Variants of an antibody Fv against the PA domain of human transferrin receptor protein 1

The starting design was an antibody Fv that sat across strands and adjoining loops of the PA domain of human transferrin receptor protein 1. All complexes were modelled, and all binding outcomes were predicted from them rather than measured.

Target: SKAATVTGKLVHANFGTKKDFEDLYTPVNGSIVIVRAGKITFAEKVANAESLNAIGVLIYMDQTKFPIVNAELSFFGHAHLGTGDPYTPGF

Starting design: VH: QVQLQESGPGLVKPSQTLSLTCSFSGFTLSDYFLEVGWIRQPSGKGLEWLAYIELNDNKYYNPSLKSRLTISKDTSKNQVSLKITSVTAADTAVYFCARNNLGVIDYWGQGTLVTVSS VL: DIQMTQSTSSLSASVGDRVTITCRASQRGTNILAWYQQKPGKAVKLLIYYVDLLYSGVPSRFSGSGSGTDYTLTISSLQQEDFATYFCQQSEDDTDTFGQGTKLEIK

This is the structural model for those sequences.
């Protein structure tokens, strides 16, 4: 994705389960989804967010600290069409 | 240790431009999700967000005030500035500098009072 | 745009009380929701972020929760230092919307 186009909206979807997304009524398309580690695998969280057309997923592991440390950022680019973790501009 | 400190004029006459500067230390605007900006509080009232600026010079303004606000940064000095044009008594407030990270304000300045009075 | 409402402007309580402060969103939002504590002469402090996560250094008697459009801050056993004004805030599209604040006063 382009750096200028990654000014996307932020949404927090708890653990990133399908139920968590269903309980979240804000549309996630075009958003970077912030989720906590746990309950399901990282790959499941990423797949759930991608299926709702999120542009990226930030998974944080340490819930006791802010700013978030030990976080994983996965980015989906439509130009990449599901090729995994695309280049992360400015992250 | 993260610190933010506001500097402002104290007193401004109606119709003039209010200028504020935030000097910060303990961090730089170097991370993509970091923003520095301004929130104000009229006496005895709630908080009103005004503006944020981030690393790539993207700027975000409260839509109800956008026509009167200009935010800017000086990265070499770790400073963020706000101008509010055409002030009235309604702009009398304590003005806070704030750091936003991933949508959360984790540090606030002590605030500076600006009074708009004839 | 999301509006955040704290319908209670002032709340009286005693040391040792369990206190609940509520905040309502006008519509469901991002759940990037935080609670802040404000005392006269002090910097505003973050207490809770992302609805229910405790910020580092904040006493464990503080907790947050949320359901639908309703969010709560709970102080399980009120201490003398907890008398302050509390604000909720939700972030949407890099904009911040605050509740009006709830002042917690000694009874």
């Amino acid at each position: 994705s382009k750096a200028a186009t990654v000014t996307g909206k932020l949404v927090h979807a708890n653990f990133g389960t399908k139920k968590d997304f269903e309980d979240l009524y804000t549309p996630v398309n075009g958003s970077i989804v912030i989720v906590r580690a746990g309950k399901i695998t990282f790959a499941e969280k990423v797949a759930n967010a991608e299926s709702l057309n999120a542009i990226g997923v930030l998974i944080y592991m340490d819930q006791t600290k802010f700013p978030i440390v030990n976080a994983e950022l996965s980015f989906f680019g439509h130009a990449h069409l599901g090729t995994g973790d695309p280049y992360t501009p400015g992250f | 240790q993260v610190q933010l400190q506001e500097s402002g004029p104290g007193l401004v006459k109606p119709s003039q431009t209010l200028s504020l500067t935030c000097s910060f230390s303990g961090f730089t605007l170097s991370d993509y999700f970091l923003e520095v900006g301004w929130i104000r509080q009229p006496s005895g009232k709630g908080l009103e967000w005004l503006a944020y600026i981030e690393l790539n010079d993207n700027k975000y303004y409260n839509p109800s005030l956008k026509s009167r606000l200009t935010i800017s940064k000086d990265t070499s000095k770790n400073q963020v500035s706000l101008k509010i044009t055409s002030v009235t008594a309604a702009d009398t407030a304590v003005y806070f500098c704030a750091r936003n990270n991933l949508g959360v304000i984790d540090y606030w300045g002590q605030g500076t009072l600006v009074t708009v009075s004839s | 745009d999301i509006q955040m409402t704290q319908s209670t402007s002032s709340l009286s309580a005693s040391v040792g009380d369990r206190v609940t402060i509520t905040c309502r969103a006008s519509q469901r939002g991002t759940n990037i929701l935080a609670w802040y504590q404000q005392k006269p002469g002090k910097a505003v402090k973050l207490l809770i972020y992302y609805v229910d996560l405790l910020y580092s250094g904040v006493p464990s008697r503080f907790s947050g929760s949320g359901s639908g459009t309703d969010y709560t801050l709970t102080i399980s056993s009120l201490q003398q230092e907890d008398f302050a004004t509390y604000f909720c805030q939700q972030s949407e599209d890099d904009t911040d919307t605050f509740g009006q604040g709830t002042k917690l006063e000694i009874k």

Numbering is sequential along each chain; binder residues are marked heavy or light, and unmarked residues belong to the target. Light CDR1 lay along Leu10 to His12 and reached Tyr25. Light Tyr50 rested against His12, Ile34, Tyr60 and Ile68, while light Asp52 formed a salt bridge with Arg36. Heavy CDR3, light Tyr49 and light Tyr55 surrounded Phe66. Each variant was made from and compared with the template, the best design up to that point.

Heavy N101M with light R28I ranked level with the template and was not kept. The longer methionine retained the contact with Phe66 and added Pro67 and Phe91. The isoleucine lay against Tyr25 and Thr26 but lacked the arginine's hydrogen bond to Tyr25.

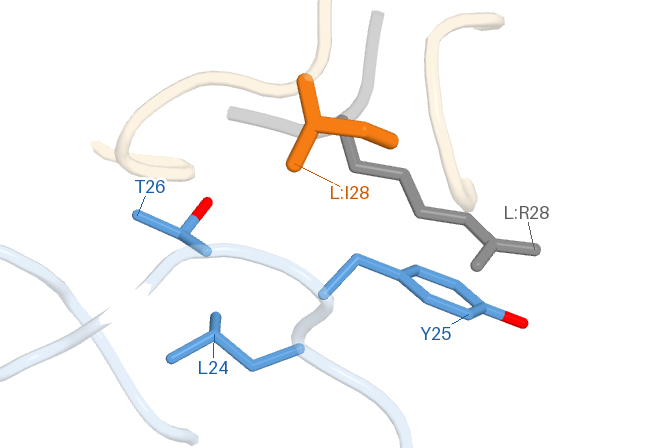
Light R28I is shown with the old side chain in gray, the new one in orange and target Leu24, Tyr25 and Thr26 in blue. Each close-up shows one of several predicted models, with close polar atoms joined by dashes; some don't hold up in repeat predictions, and the text doesn't count them.

Light R28I alone scored below the template. The arginine had both leaned on Tyr25 and hydrogen-bonded to it, whereas this variant could not be placed reliably. The comparison suggested that the arginine was useful and that heavy N101M had offset its loss.

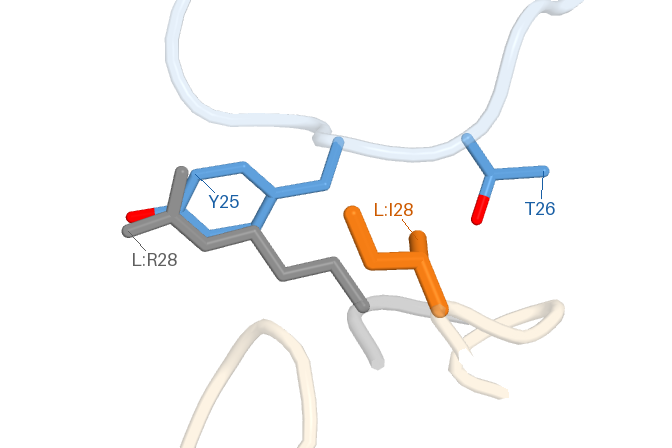
Light R28I is shown with target Tyr25 and Thr26.

Light I32L, in CDR1, ranked better and became the template. Leucine kept the contacts with Leu10 and Val11 and reached His12, which neighbouring light Asn31 now also touched. Moving the side-chain branch one carbon outward probably let an equally hydrophobic residue fit this strand more closely.

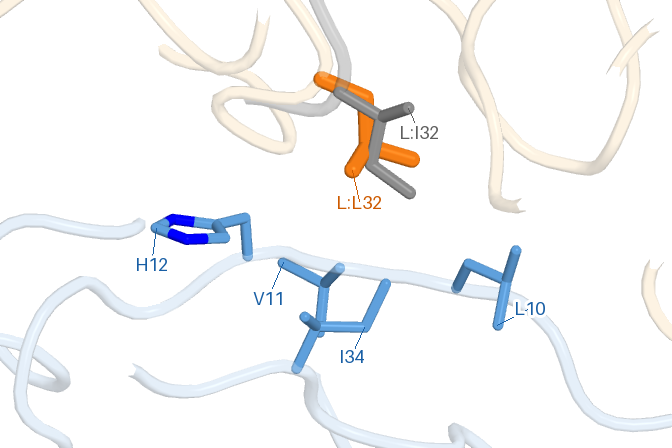
Light I32L is shown with target Leu10, Val11, His12 and Ile34.

Light T30N with light L53H came out far behind in the prediction. The threonine had touched Val11 and shared a backbone hydrogen bond with His12, while the leucine, in CDR2, had rested on Tyr60 and Gln63. The variant's placement was too uncertain for contacts to explain the decline.

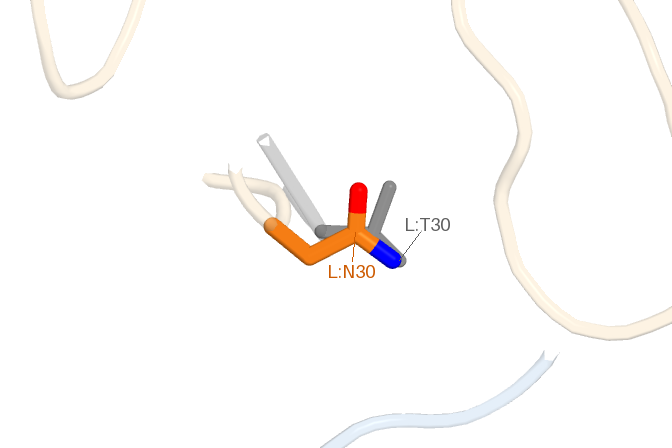
Light T30N is shown with the old binder overlaid on the new pose and no target residue near enough to draw.

Light T30N alone was predicted to be tolerated, leaving the template unchanged. Asparagine preserved both interactions and added a hydrogen bond to the Leu10 backbone, but the Fv shifted and heavy Phe33 traded Leu10 and Ile32 for Val6 and Ile68. The preceding decline therefore seemed to stem from light L53H or from the combination.

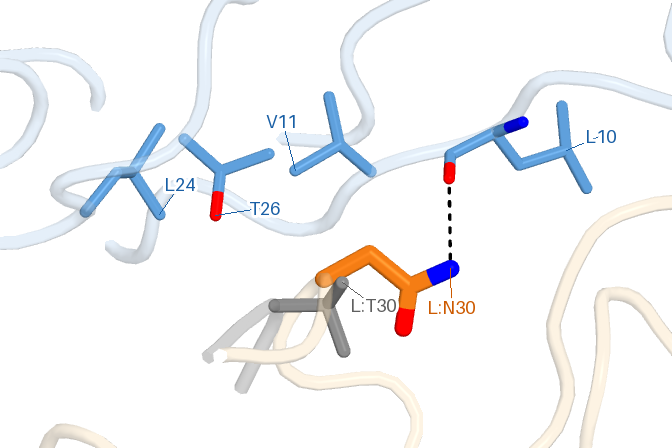
Light T30N is shown with target Leu10, Val11, Leu24 and Thr26.

Heavy Y32P with light E92Q scored above the template, and both mutations were carried forward. In the outgoing template, heavy Tyr32 had touched Leu81 and hydrogen-bonded to the Gly82 backbone; proline kept only the former contact. In light CDR3, the glutamate had merely grazed Thr26, whereas glutamine hydrogen-bonded to the His12 backbone. A stiffer heavy CDR1 or a neutral amide in place of an acid could have helped, but their effects were not separated.

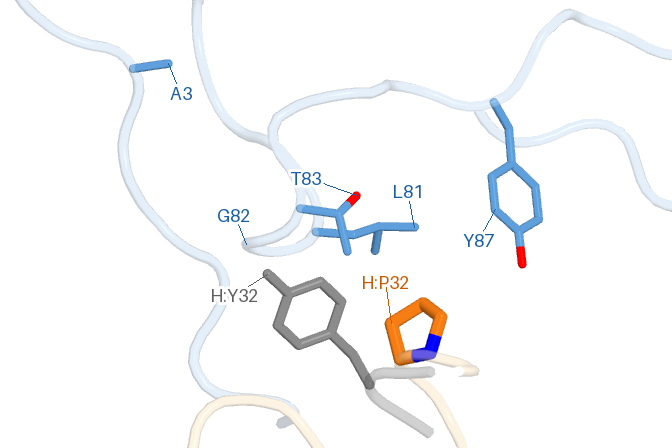
Heavy Y32P is shown with target Ala3, Leu81, Gly82, Thr83 and Tyr87.

Light S91E with light Q92Y ranked about the same as the template and was not adopted. The serine had no consistent partner, and the glutamate only brushed Leu10. The tyrosine gave up the hydrogen bond to His12 and scarcely reached Thr26. New contacts elsewhere, including heavy Asn56 with Thr5, may have compensated.

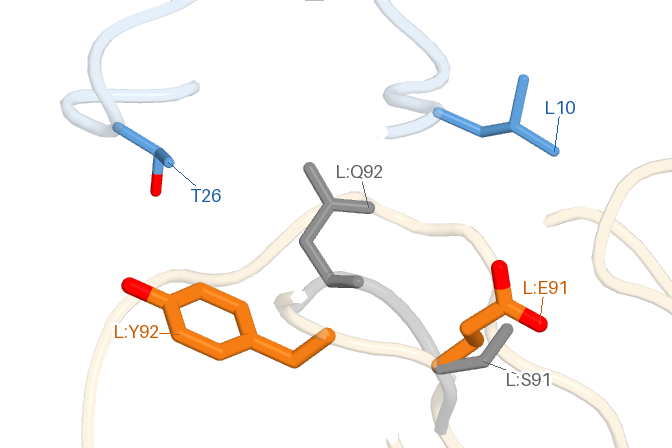
Light Q92Y and S91E are shown with target Leu10 and Thr26, the old binder overlaid on the new pose.

Light Q27I came out even in the prediction, so the template stood. Isoleucine lay against Tyr25 as glutamine had, suggesting that this CDR1 contact did not require a polar side chain. The heavy chain gained contact with Val6 while losing contacts with Leu81 and Tyr87.

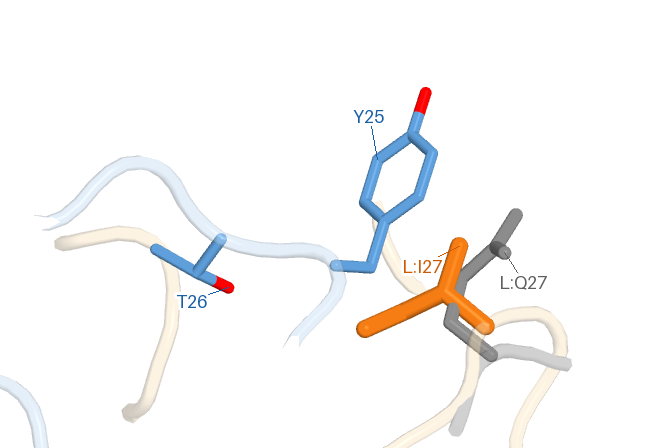
Light Q27I is shown with target Tyr25 and Thr26.

Light Q92Y alone was predicted to be tolerated but was not retained. The hydrogen bond to the His12 backbone again gave way to a glancing contact with Thr26, and light Asn31 also lost its bond to that backbone. The glutamine's hydrogen bond thus appeared dispensable.

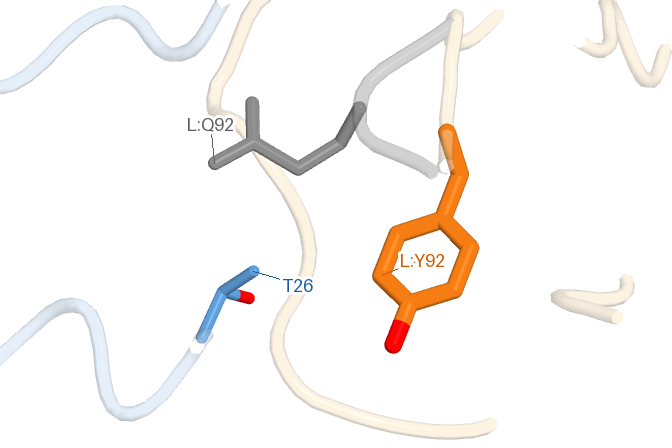
Light Q92Y is shown with target Thr26, the old binder overlaid on the new pose.

Heavy P32V with light L32K gave a far poorer predicted binder. The proline had rested on Leu81 and the leucine on Leu10 and His12, but no dependable arrangement emerged for their replacements. Placing a charged lysine against a largely nonpolar patch was a plausible cause, although loss of the proline may have contributed.

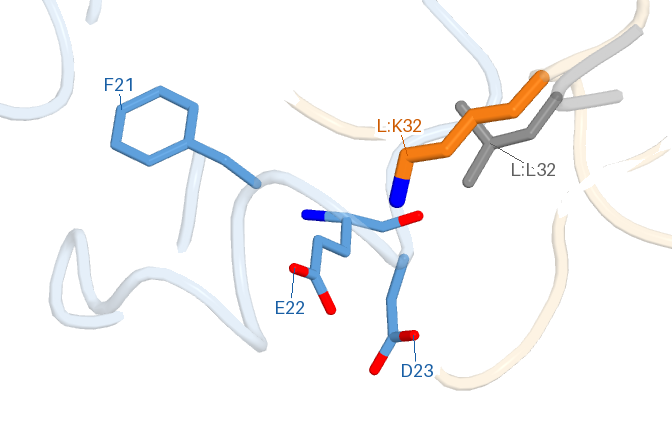
Light L32K is shown with target Phe21, Glu22 and Asp23, the old binder overlaid on the new pose.

Light S56F with light D93F ranked far worse than the template. Neither original residue had much contact with the target. Light Phe56 only skimmed Thr64, while light Phe93 settled on Gly8 and Lys9. The Fv moved, and heavy CDR1 lost contacts with Leu10 and Leu81, so the added bulk may have displaced more useful packing. Neither mutation was tested alone.

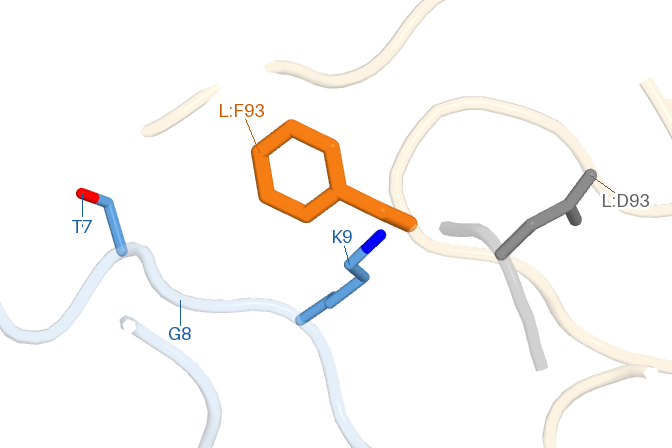
Light D93F is shown with target Thr7, Gly8 and Lys9, the old binder overlaid on the new pose.

Light Q92D was predicted to be severely damaging. Aspartate exchanged the hydrogen bond to His12 for a salt bridge with Lys9, and the repositioned Fv lost heavy CDR1 contacts with Leu81 and Tyr87. Because tyrosine had shed the same hydrogen bond without penalty, the negative charge was the likelier cause. That reading also fitted the earlier gain by a variant that removed glutamate from this position.

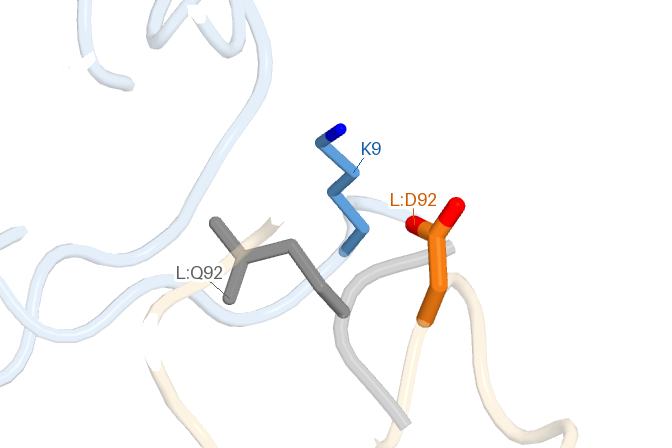
Light Q92D is shown with target Lys9, the old binder overlaid on the new pose.

Light L53N scored below the template. The leucine had only a loose contact with Arg36 and Tyr60, whereas asparagine hydrogen-bonded to both and touched Gln63. However, light Asn31 lost its bond to His12, light Gln27 left Tyr25 and heavy Phe33 left Leu81. The new bonds may not have repaid these losses and the cost of stripping water from an amide.

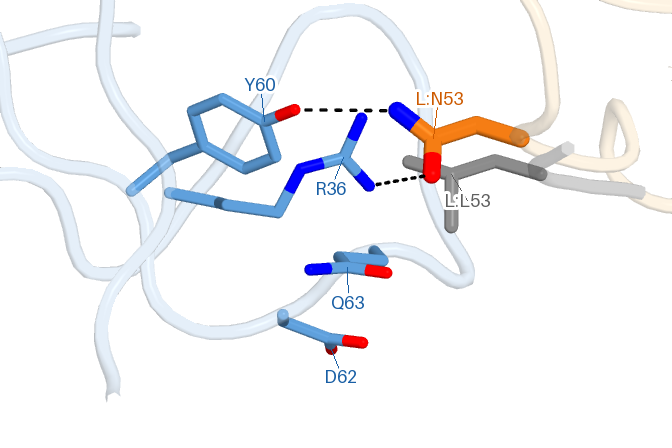
Light L53N is shown with target Arg36, Tyr60, Asp62 and Gln63.

Heavy E54D with light D94N came out ahead in the prediction and became the template. Neither acid at heavy position 54, in CDR2, engaged the target consistently. Light Asn94 kept the aspartate's contact with Lys9 and added a hydrogen bond to the Leu10 backbone, plausibly because an amide can donate one where a carboxylate cannot. The contacts pointed to the light mutation, although no variant isolated it.

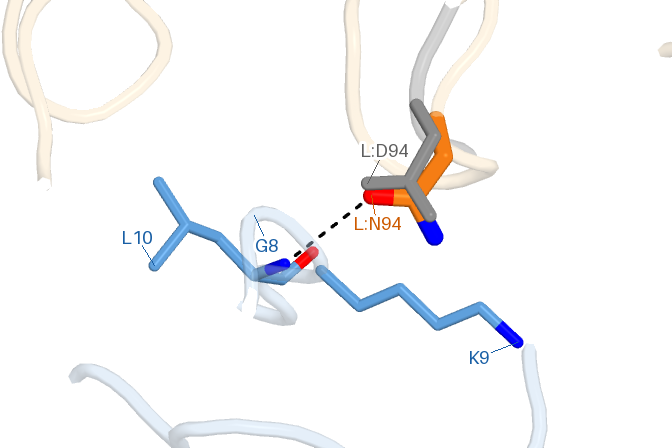
Light D94N is shown with target Gly8, Lys9 and Leu10.

This variant was the best overall and ranked far better than the starting design, with an interface predicted at moderate confidence. It carried heavy Y32P and E54D together with light I32L, E92Q and D94N.

Final design: VH: QVQLQESGPGLVKPSQTLSLTCSFSGFTLSDPFLEVGWIRQPSGKGLEWLAYIDLNDNKYYNPSLKSRLTISKDTSKNQVSLKITSVTAADTAVYFCARNNLGVIDYWGQGTLVTVSS VL: DIQMTQSTSSLSASVGDRVTITCRASQRGTNLLAWYQQKPGKAVKLLIYYVDLLYSGVPSRFSGSGSGTDYTLTISSLQQEDFATYFCQQSQDNTDTFGQGTKLEIK

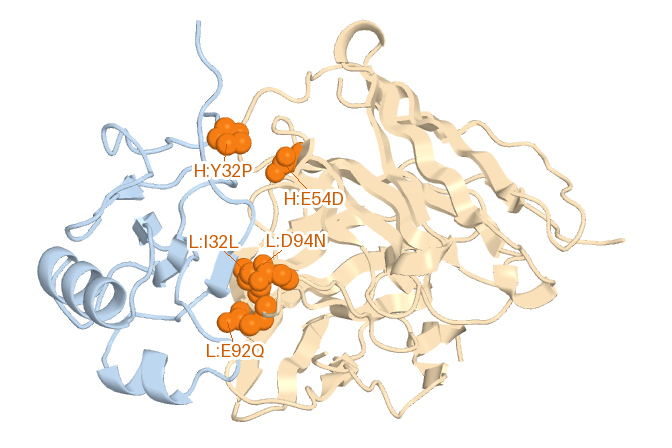
The whole final complex is shown with the target in pale blue, the binder in pale orange and side chains that differ from the start as orange spheres.

The predictions favoured a binder that met the Lys9 to His12 stretch with nonpolar packing and neutral hydrogen-bonding groups. That meant leucine at light position 32, asparagine at light 94 and an uncharged residue, glutamine or tyrosine, at light 92. Arginine was preferred to isoleucine at light 28, where it ended up bonded to the Asp23 and Leu24 backbone, and leucine was preferred at light 53, beside Tyr60. Heavy Pro32 and heavy Phe33 covered Tyr87, the latter also reaching Leu10 and Ile32. The aromatic packing of light Tyr50, the salt bridge from light Asp52 to Arg36 and the cluster around Phe66 completed the interface, although these went largely untested.

The predictions disfavoured aspartate at light 92 and asparagine at light 53. On the weaker evidence of paired mutations, they also argued against lysine at light 32, histidine at light 53 and phenylalanines at light 56 and 93. An added hydrogen bond or salt bridge was no assurance of better predicted binding when packing elsewhere was lost.